# Nanobody variants against a hemerythrin-like domain

The target is a hemerythrin-like domain-containing protein from Actinomycetes.

Target sequence: MSTVDDITALILDDHAAFRRGFARLDDARDEQELLAIWEALALHLDIHAEAEEAILYPHLVKHGDDGEDETADAIGDHNKIRDAIAESKLHPVGSKPWWEAVGTARKENSEHLAEEEDEALPDFRRHASFDLRAELGQRWLTFYGEHKNGRDLPFRDKDPQGYVADHR

Starting nanobody, numbered sequentially along the chain: EVQLVESGGGVVQPGRSLRLSCAASGFPLGLYSMHWVRQAPGKGLEWIGNIRLFEPPDYNPSLKSLVTISRDDSTNTLYLQMNSLRAEDTAIYYCARGPVYMGPGVLAYWGKGTLVTVSS

Modelled complex:
Amino acid sequence: MSTVDDITALILDDHAAFRRGFARLDDARDEQELLAIWEALALHLDIHAEAEEAILYPHLVKHGDDGEDETADAIGDHNKIRDAIAESKLHPVGSKPWWEAVGTARKENSEHLAEEEDEALPDFRRHASFDLRAELGQRWLTFYGEHKNGRDLPFRDKDPQGYVADHR
Amino acid sequence: EVQLVESGGGVVQPGRSLRLSCAASGFPLGLYSMHWVRQAPGKGLEWIGNIRLFEPPDYNPSLKSLVTISRDDSTNTLYLQMNSLRAEDTAIYYCARGPVYMGPGVLAYWGKGTLVTVSS
Repeated sequence: MSTVDDITALILDDHAAFRRGFARLDDARDEQELLAIWEALALHLDIHAEAEEAILYPHLVKHGDDGEDETADAIGDHNKIRDAIAESKLHPVGSKPWWEAVGTARKENSEHLAEEEDEALPDFRRHASFDLRAELGQRWLTFYGEHKNGRDLPFRDKDPQGYVADHR
Repeated sequence: EVQLVESGGGVVQPGRSLRLSCAASGFPLGLYSMHWVRQAPGKGLEWIGNIRLFEPPDYNPSLKSLVTISRDDSTNTLYLQMNSLRAEDTAIYYCARGPVYMGPGVLAYWGKGTLVTVSS
């Protein structure tokens, strides 16, 4: 167990949790379990995206080797995941269109995680001291504490190029 | 400093219910994987279940119908509700903190435990 909350470790912990959450949907025994698992997972995905957009991506845009392109791509990925989550809410839990929306979220999330782990996180690490990673980790935990119920976060799509321009 | 203090134990009659509390300090309880574990006299540790941020509680399958784990973030307190208590539920009950909400890891921080005795 780490005694220092490095933002990159917290992000990787979230990524493992998402993979586990989607796997738990495969093993759910009834609609009540599906709903309980999906509501928690979907909220986590949305809050995670907002936390990255508030805390990680601004640093990446300013200082990363490929930070603007990595961030624009990531915002696009987050939009697709947010859209799939919103779509799932329009359908009865466990129905075919519900599973299609959940499946879209699963697919887009899996691809996003791989790109972030292979590209954006290493880029961030090249430009961030261990002190900065710990500082941003503290901000991450504060953000989660303030927003864990989803309050005060709109979970709206963002324009990738507009976001990058605003944080350049 | 991380501290966990269990309370609510005591002597109860079989068939009754009991709620245990675990007061946490030094960290925001809701952001960590929080566990209940018990140890009956002369036995090893038995995991009861956990609660994690963004997941429903997860339980030992043999105890799932008898227990409910919950938390109150405003008081930084973890709860274990136990129903239909039996003599075999006599044990010291511990709360423990695992890694930050989803990470793999060990239960590195434990309370001192609270004794529950189920007896006529």

All structures and outcomes here are computed predictions, and none comes from a binding experiment.

## 1. R52Q

Problem: True or false: R52Q would boost the binder's predicted affinity.

Solution: False; predicted affinity goes down. R52, in the binder's CDR2, lies near the similarly charged target R20. Glutamine removes that apparent repulsion, yet the variant cannot be placed reliably on the target. The contacts do not explain why.

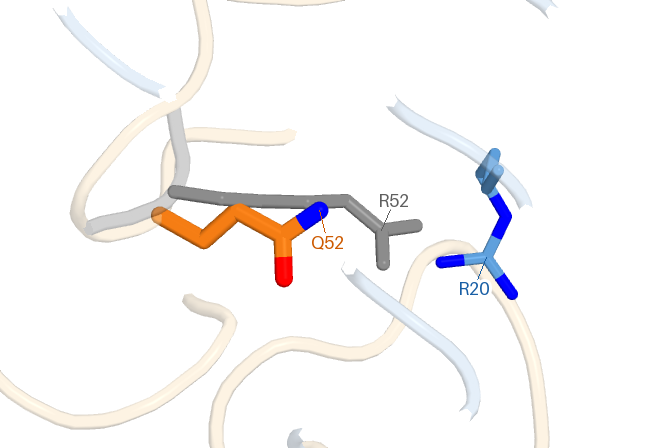
R52Q beside target R20, with the old side chain gray, the new one orange and the target residue blue. Each close-up shows one of several predicted models, with close polar atoms joined by dashes; the text follows the consensus of the predictions, so the two can differ.

## 2. P56D

Problem: Will P56D let the modelled binder engage the target more strongly?

Solution: No, less strongly in the model. This CDR2 proline rests against target A36 and I37, whereas the aspartate variant has no dependable binding mode. A charge probably suits that nonpolar patch poorly, and the loop may miss proline's rigidity.

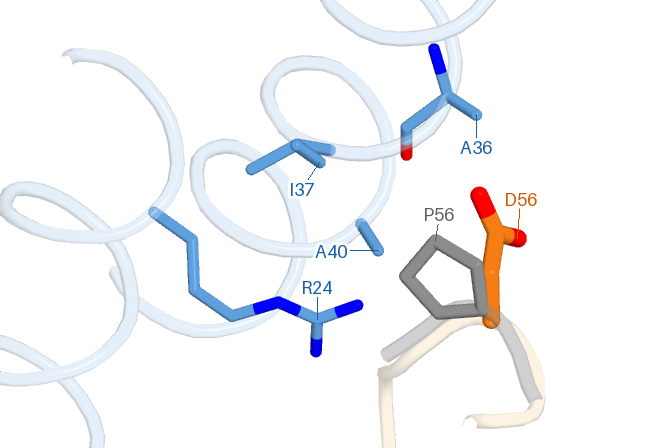
P56D laid onto the parent's pose, near target R24, A36, I37 and A40.

## 3. G30E

Problem: Tighter or looser predicted binding after G30E?

Solution: Neither, really, so the parent stays. G30 in CDR1 has no consistent partner, while glutamate reaches target K148. However, binder L31 leaves target G145, and binder K64 and D73 lose their salt bridges to target E33 and K148. The gain and losses may cancel.

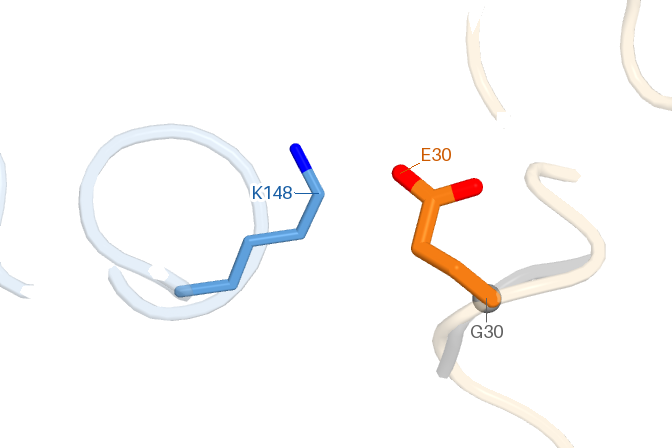
G30E beside target K148.

## 4. E55Y

Problem: How would E55Y change the interaction with the target?

Solution: It is predicted to strengthen it greatly, and this variant becomes the parent. E55 in CDR2 forms salt bridges with target R20 and R24. Tyrosine instead lies against target A40, L41 and H44 and hydrogen-bonds to H44, which binder M102 now touches too.

Binder P56 loses its contacts with target A36 and I37, and binder K64 its salt bridge. Covering this helical surface with a ring that also offers a hydrogen bond seems to outweigh those losses.

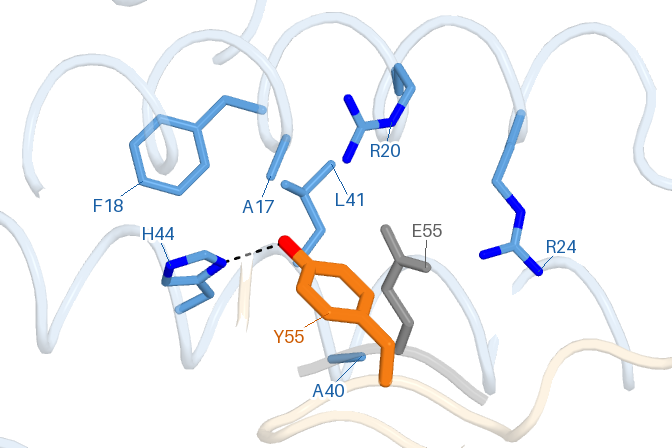
E55Y among target R20, R24, A40, L41 and H44.

## 5. Y55N

Problem: Would you expect Y55N to destabilise the complex?

Solution: Yes, the modelled complex is greatly destabilised. Tyrosine covers target A40, L41 and H44, and with asparagine no convincing arrangement emerges. Asparagine can form hydrogen bonds, but is probably too short and polar to replace the ring.

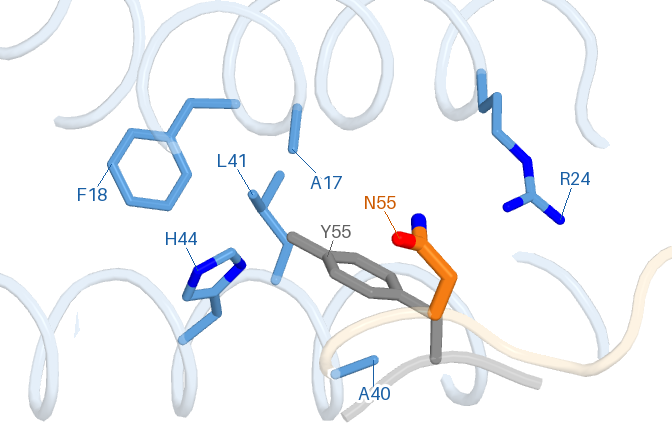
Y55N laid onto the parent's pose, facing target A40, L41 and H44.

## 6. M102H

Problem: Following M102H, how does the binder compare with the parent?

Solution: It is predicted to bind worse. M102 in CDR3 touches target D13, A17 and H44. Histidine keeps only A17 and adds a backbone hydrogen bond with target R20, while binder Y101 loses its hydrogen bond to target D14. A rigid ring may fit here less well than flexible methionine.

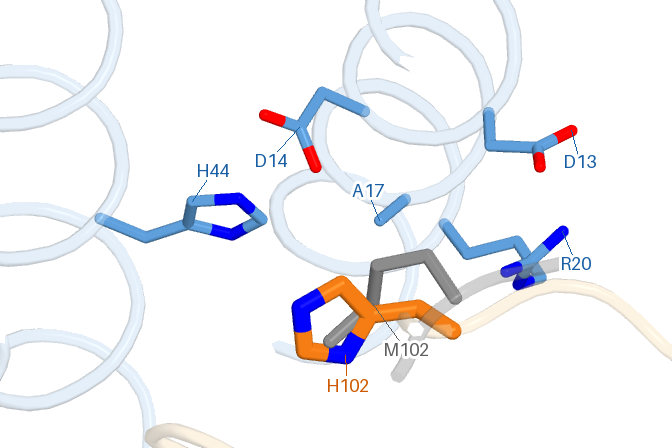
M102H among target D13, D14, A17, R20 and H44.

## 7. G103M

Problem: True or false: G103M would raise the computed affinity.

Solution: False; computed affinity falls. G103 in CDR3 only grazes target D13, and methionine makes fuller contact with it. A greasy side chain presumably gains little against a carboxylate, and the loop may need glycine's backbone freedom.

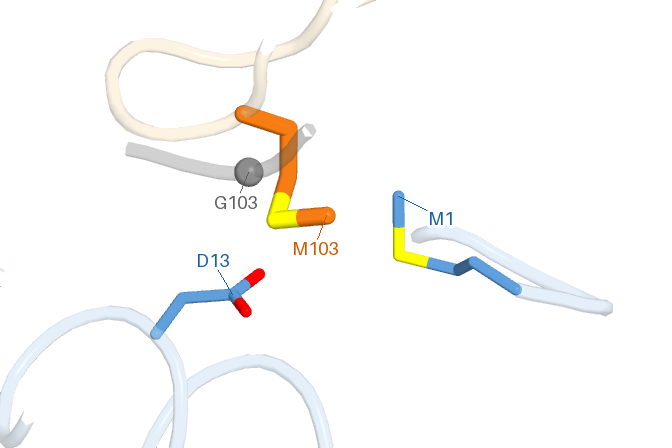
G103M with target M1 and D13.

## 8. V100H

Problem: Will V100H let the binder engage the target more strongly?

Solution: No, the prediction is for weaker engagement. V100 in CDR3 touches target L141. Histidine keeps that contact, reaches target L10 and makes a backbone hydrogen bond with target D5. But the binder shifts: its F54 leaves target L43, and its Y55 trades target A40 and the H44 hydrogen bond for target D13 and D14. Disturbing these aromatic residues probably costs more than histidine adds.

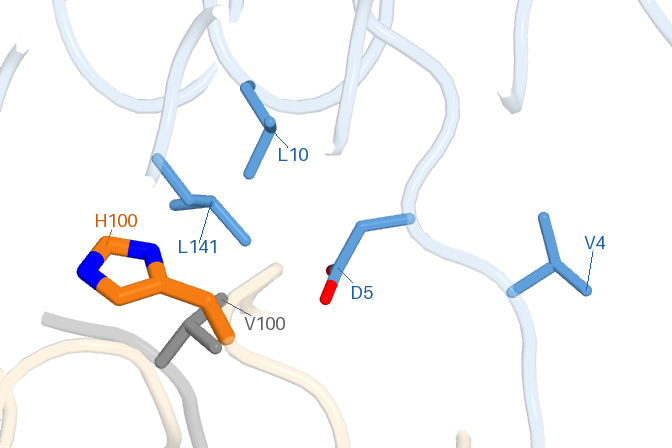
V100H among target V4, D5, L10 and L141.

## 9. F54S

Problem: Tighter or looser binding after F54S?

Solution: Much looser, as predicted. F54 in CDR2 nestles among target L43, H44, I47, Y144 and K148, and the serine variant finds no reliable placement. A small polar side chain likely leaves this largely hydrophobic site unfilled.

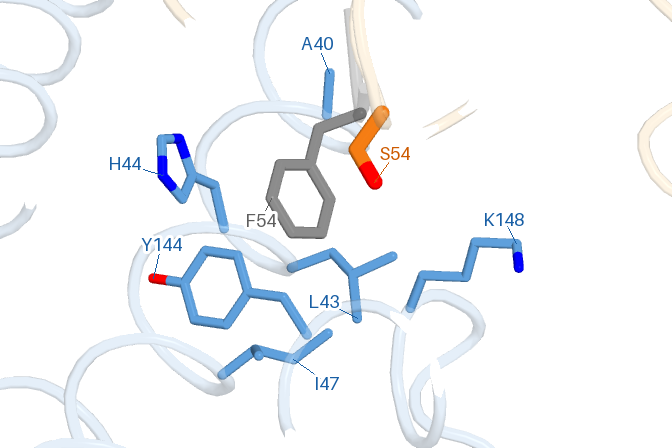
F54S laid onto the parent's pose, among target L43, H44, I47, Y144 and K148.

## 10. Y101A

Problem: How would Y101A change the interaction with the target?

Solution: It would strengthen it, according to the model, and E55Y/Y101A becomes the parent. Y101 in CDR3 hydrogen-bonds to target D14 and W140 and touches target L141 and Y144, whereas alanine makes no lasting contact.

The binder repositions, with its Y32 hydrogen-bonding to target D5, its R52 meeting target A17 and its F54 reaching target A40, although its M102 loses contacts. Tyrosine's bulk may keep the rest of the binder from a better fit.

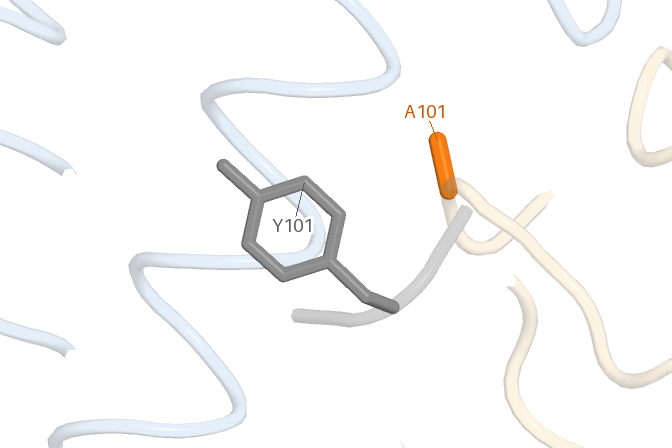
Y101A, with the old binder laid onto the new pose and no target residue close enough to draw.

## 11. D58E

Problem: Would you expect D58E to destabilise the complex?

Solution: Yes, the complex is predicted to be less stable. D58 in CDR2 forms salt bridges with both target R20 and R24. Glutamate still touches R24 but pairs only with R20, and binder Y55 loses contact with target A17. The extra methylene probably carries the charge past the spot that serves both arginines.

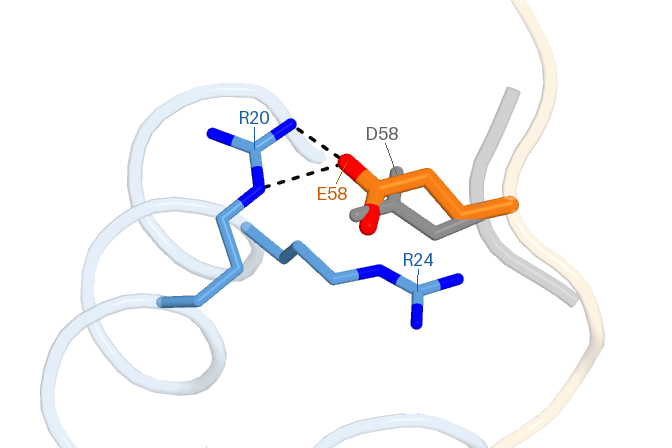
D58E with target R20 and R24.

## 12. P56Y

Problem: Following P56Y, how does binding compare with the parent's?

Solution: Predicted binding is far worse. In this parent, P56 makes a backbone hydrogen bond with target R24. Tyrosine touches target A36 instead, while binder P57 loses its own backbone bond to R24 and binder F54 leaves target K148. As with aspartate, replacing proline may disturb the shape of CDR2.

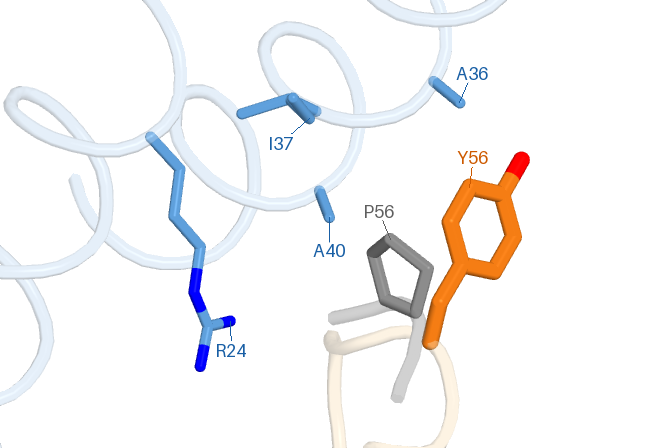
P56Y near target R24, A36, I37 and A40.

## 13. Y55S

Problem: True or false: Y55S would boost the binder's expected affinity.

Solution: False; expected affinity drops sharply. Y55 now spans target A17, A40, L41 and H44 and hydrogen-bonds to H44. With serine, the binder's position becomes uncertain, suggesting that a hydroxyl is of little use without the ring's reach and surface.

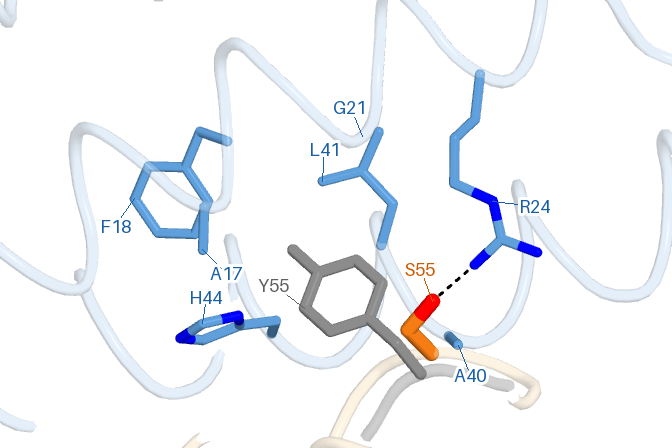
Y55S facing target A17, A40, L41 and H44.

## 14. F54P

Problem: Will F54P let the binder hold the target more strongly?

Solution: No, far less strongly in the prediction. F54 contacts target A40, L43, H44, I47, Y144 and K148, while proline yields no trustworthy complex. Proline is nonpolar but small, and may also bend the loop. Together with F54S, this points to a need for a large hydrophobic side chain.

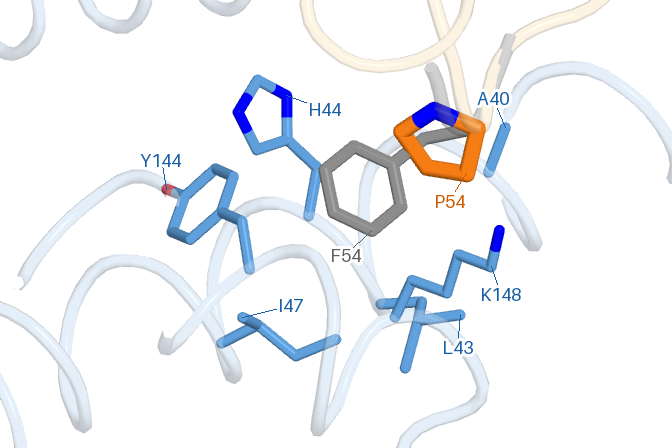
F54P laid onto the parent's pose, among target A40, L43, H44, I47, Y144 and K148.

## 15. P104D

Problem: Tighter or looser predicted binding after P104D?

Solution: Tighter in the model, making E55Y/Y101A/P104D the parent. Neither residue at this CDR3 position keeps in touch with the target, so the effect is probably indirect, perhaps through loop shape.

The binder shifts, its framework D73 forming a salt bridge with target K148 and its V100 meeting target L141. Meanwhile, binder Y32, R52 and F54 give up their contacts with target D5, A17 and A40, respectively.

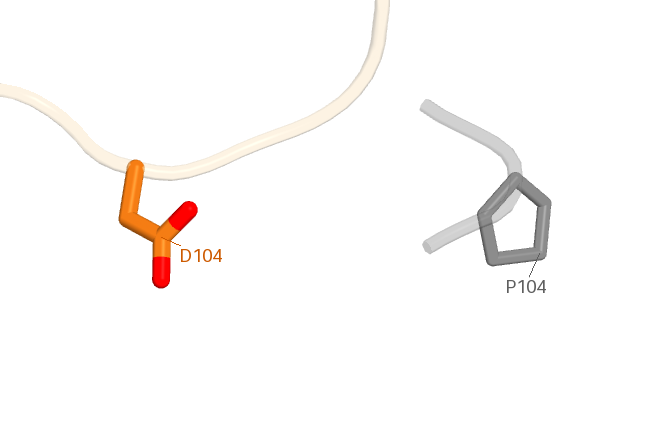
P104D, with the old binder laid onto the new pose and no target residue near enough to show.

## 16. R52Q

Problem: How would R52Q change the interaction in the present parent?

Solution: It is again predicted to weaken it. Arginine sits near target R20, whereas glutamine just brushes target A17. The binder moves, gaining CDR2 contacts with target R24 but pulling its M102 off target D14, A17 and H44. Arginine may help set the binder's orientation despite the nearby like charge.

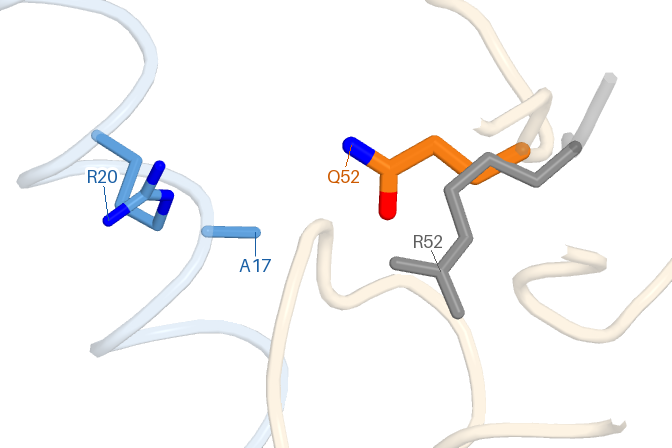
R52Q with target A17 and R20.

## 17. L31H

Problem: Would you expect L31H to destabilise the complex?

Solution: Yes, the computed complex is much less stable. L31 in CDR1 leans on target Y144. Histidine instead hydrogen-bonds to the backbone of target L141 and G145, while binder V100 loses target L141 and binder M102 loses target D13 and D14. The new polar bonds apparently cannot repay the lost packing.

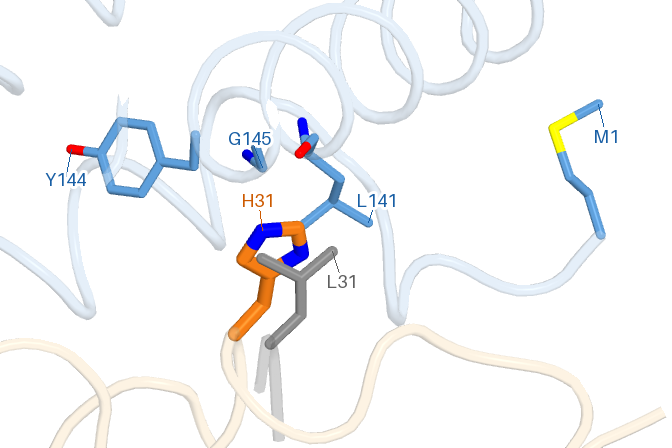
L31H near target M1, L141, Y144 and G145.

## 18. M102G

Problem: Following M102G, how does the binder compare with the parent?

Solution: It is predicted to bind far worse. Methionine stretches across target D13, D14, A17 and H44, while glycine offers only a backbone hydrogen bond with target R20. As with histidine, that bond seems a poor substitute for methionine's close fit.

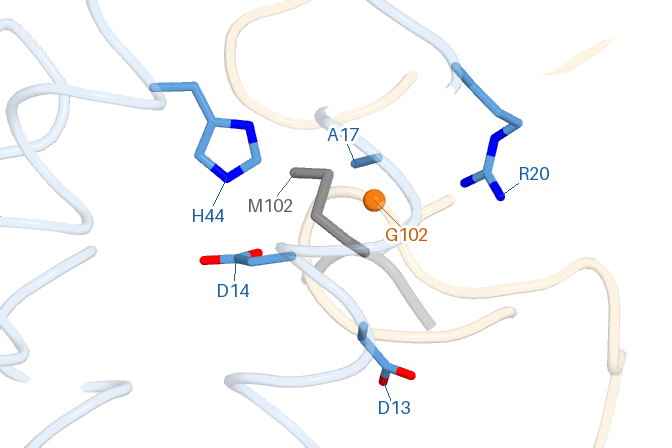
M102G among target D13, D14, A17, R20 and H44.

## The final design and what the target wants

The best design overall is E55Y/Y101A/P104D, which is predicted to bind far better than the starting nanobody.

Final sequence: EVQLVESGGGVVQPGRSLRLSCAASGFPLGLYSMHWVRQAPGKGLEWIGNIRLFYPPDYNPSLKSLVTISRDDSTNTLYLQMNSLRAEDTAIYYCARGPVAMGDGVLAYWGKGTLVTVSS

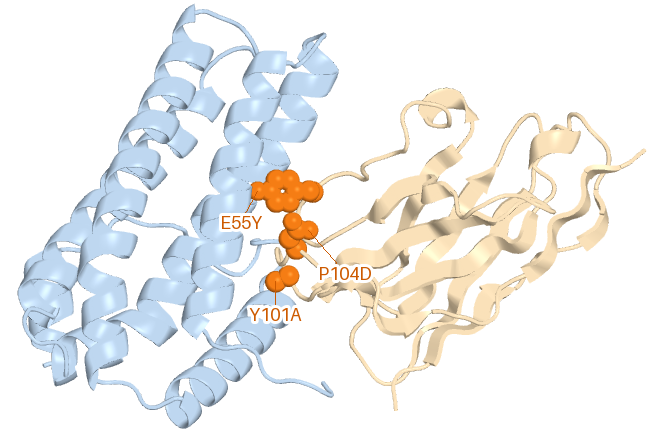
The whole final complex, with the target pale blue, the binder pale orange and the E55Y/Y101A/P104D side chains as orange spheres.

The predictions favor an interface built on two aromatic CDR2 residues around target H44. Binder F54 fills the site lined by target L43, I47, Y144 and K148, while binder Y55 covers target A40 and L41 and hydrogen-bonds to H44. In support, they favor flexible methionine at binder position 102, leucine at 31 against target Y144, and compact valine at 100 against target L141.

Around this core, the modelled binder pairs its D58 with target R24 and its D73 with target K148, and aspartate is preferred to glutamate at 58. The predictions also favor alanine at 101 and aspartate at 104, and keeping binder R52, P56 and G103, perhaps for loop shape and orientation.

They argue against small side chains at binder positions 54, 55 and 102, and against histidine at 31, 100 or 102. Above all, they disfavor new contacts that come at the expense of the packing made by binder F54, Y55 and M102.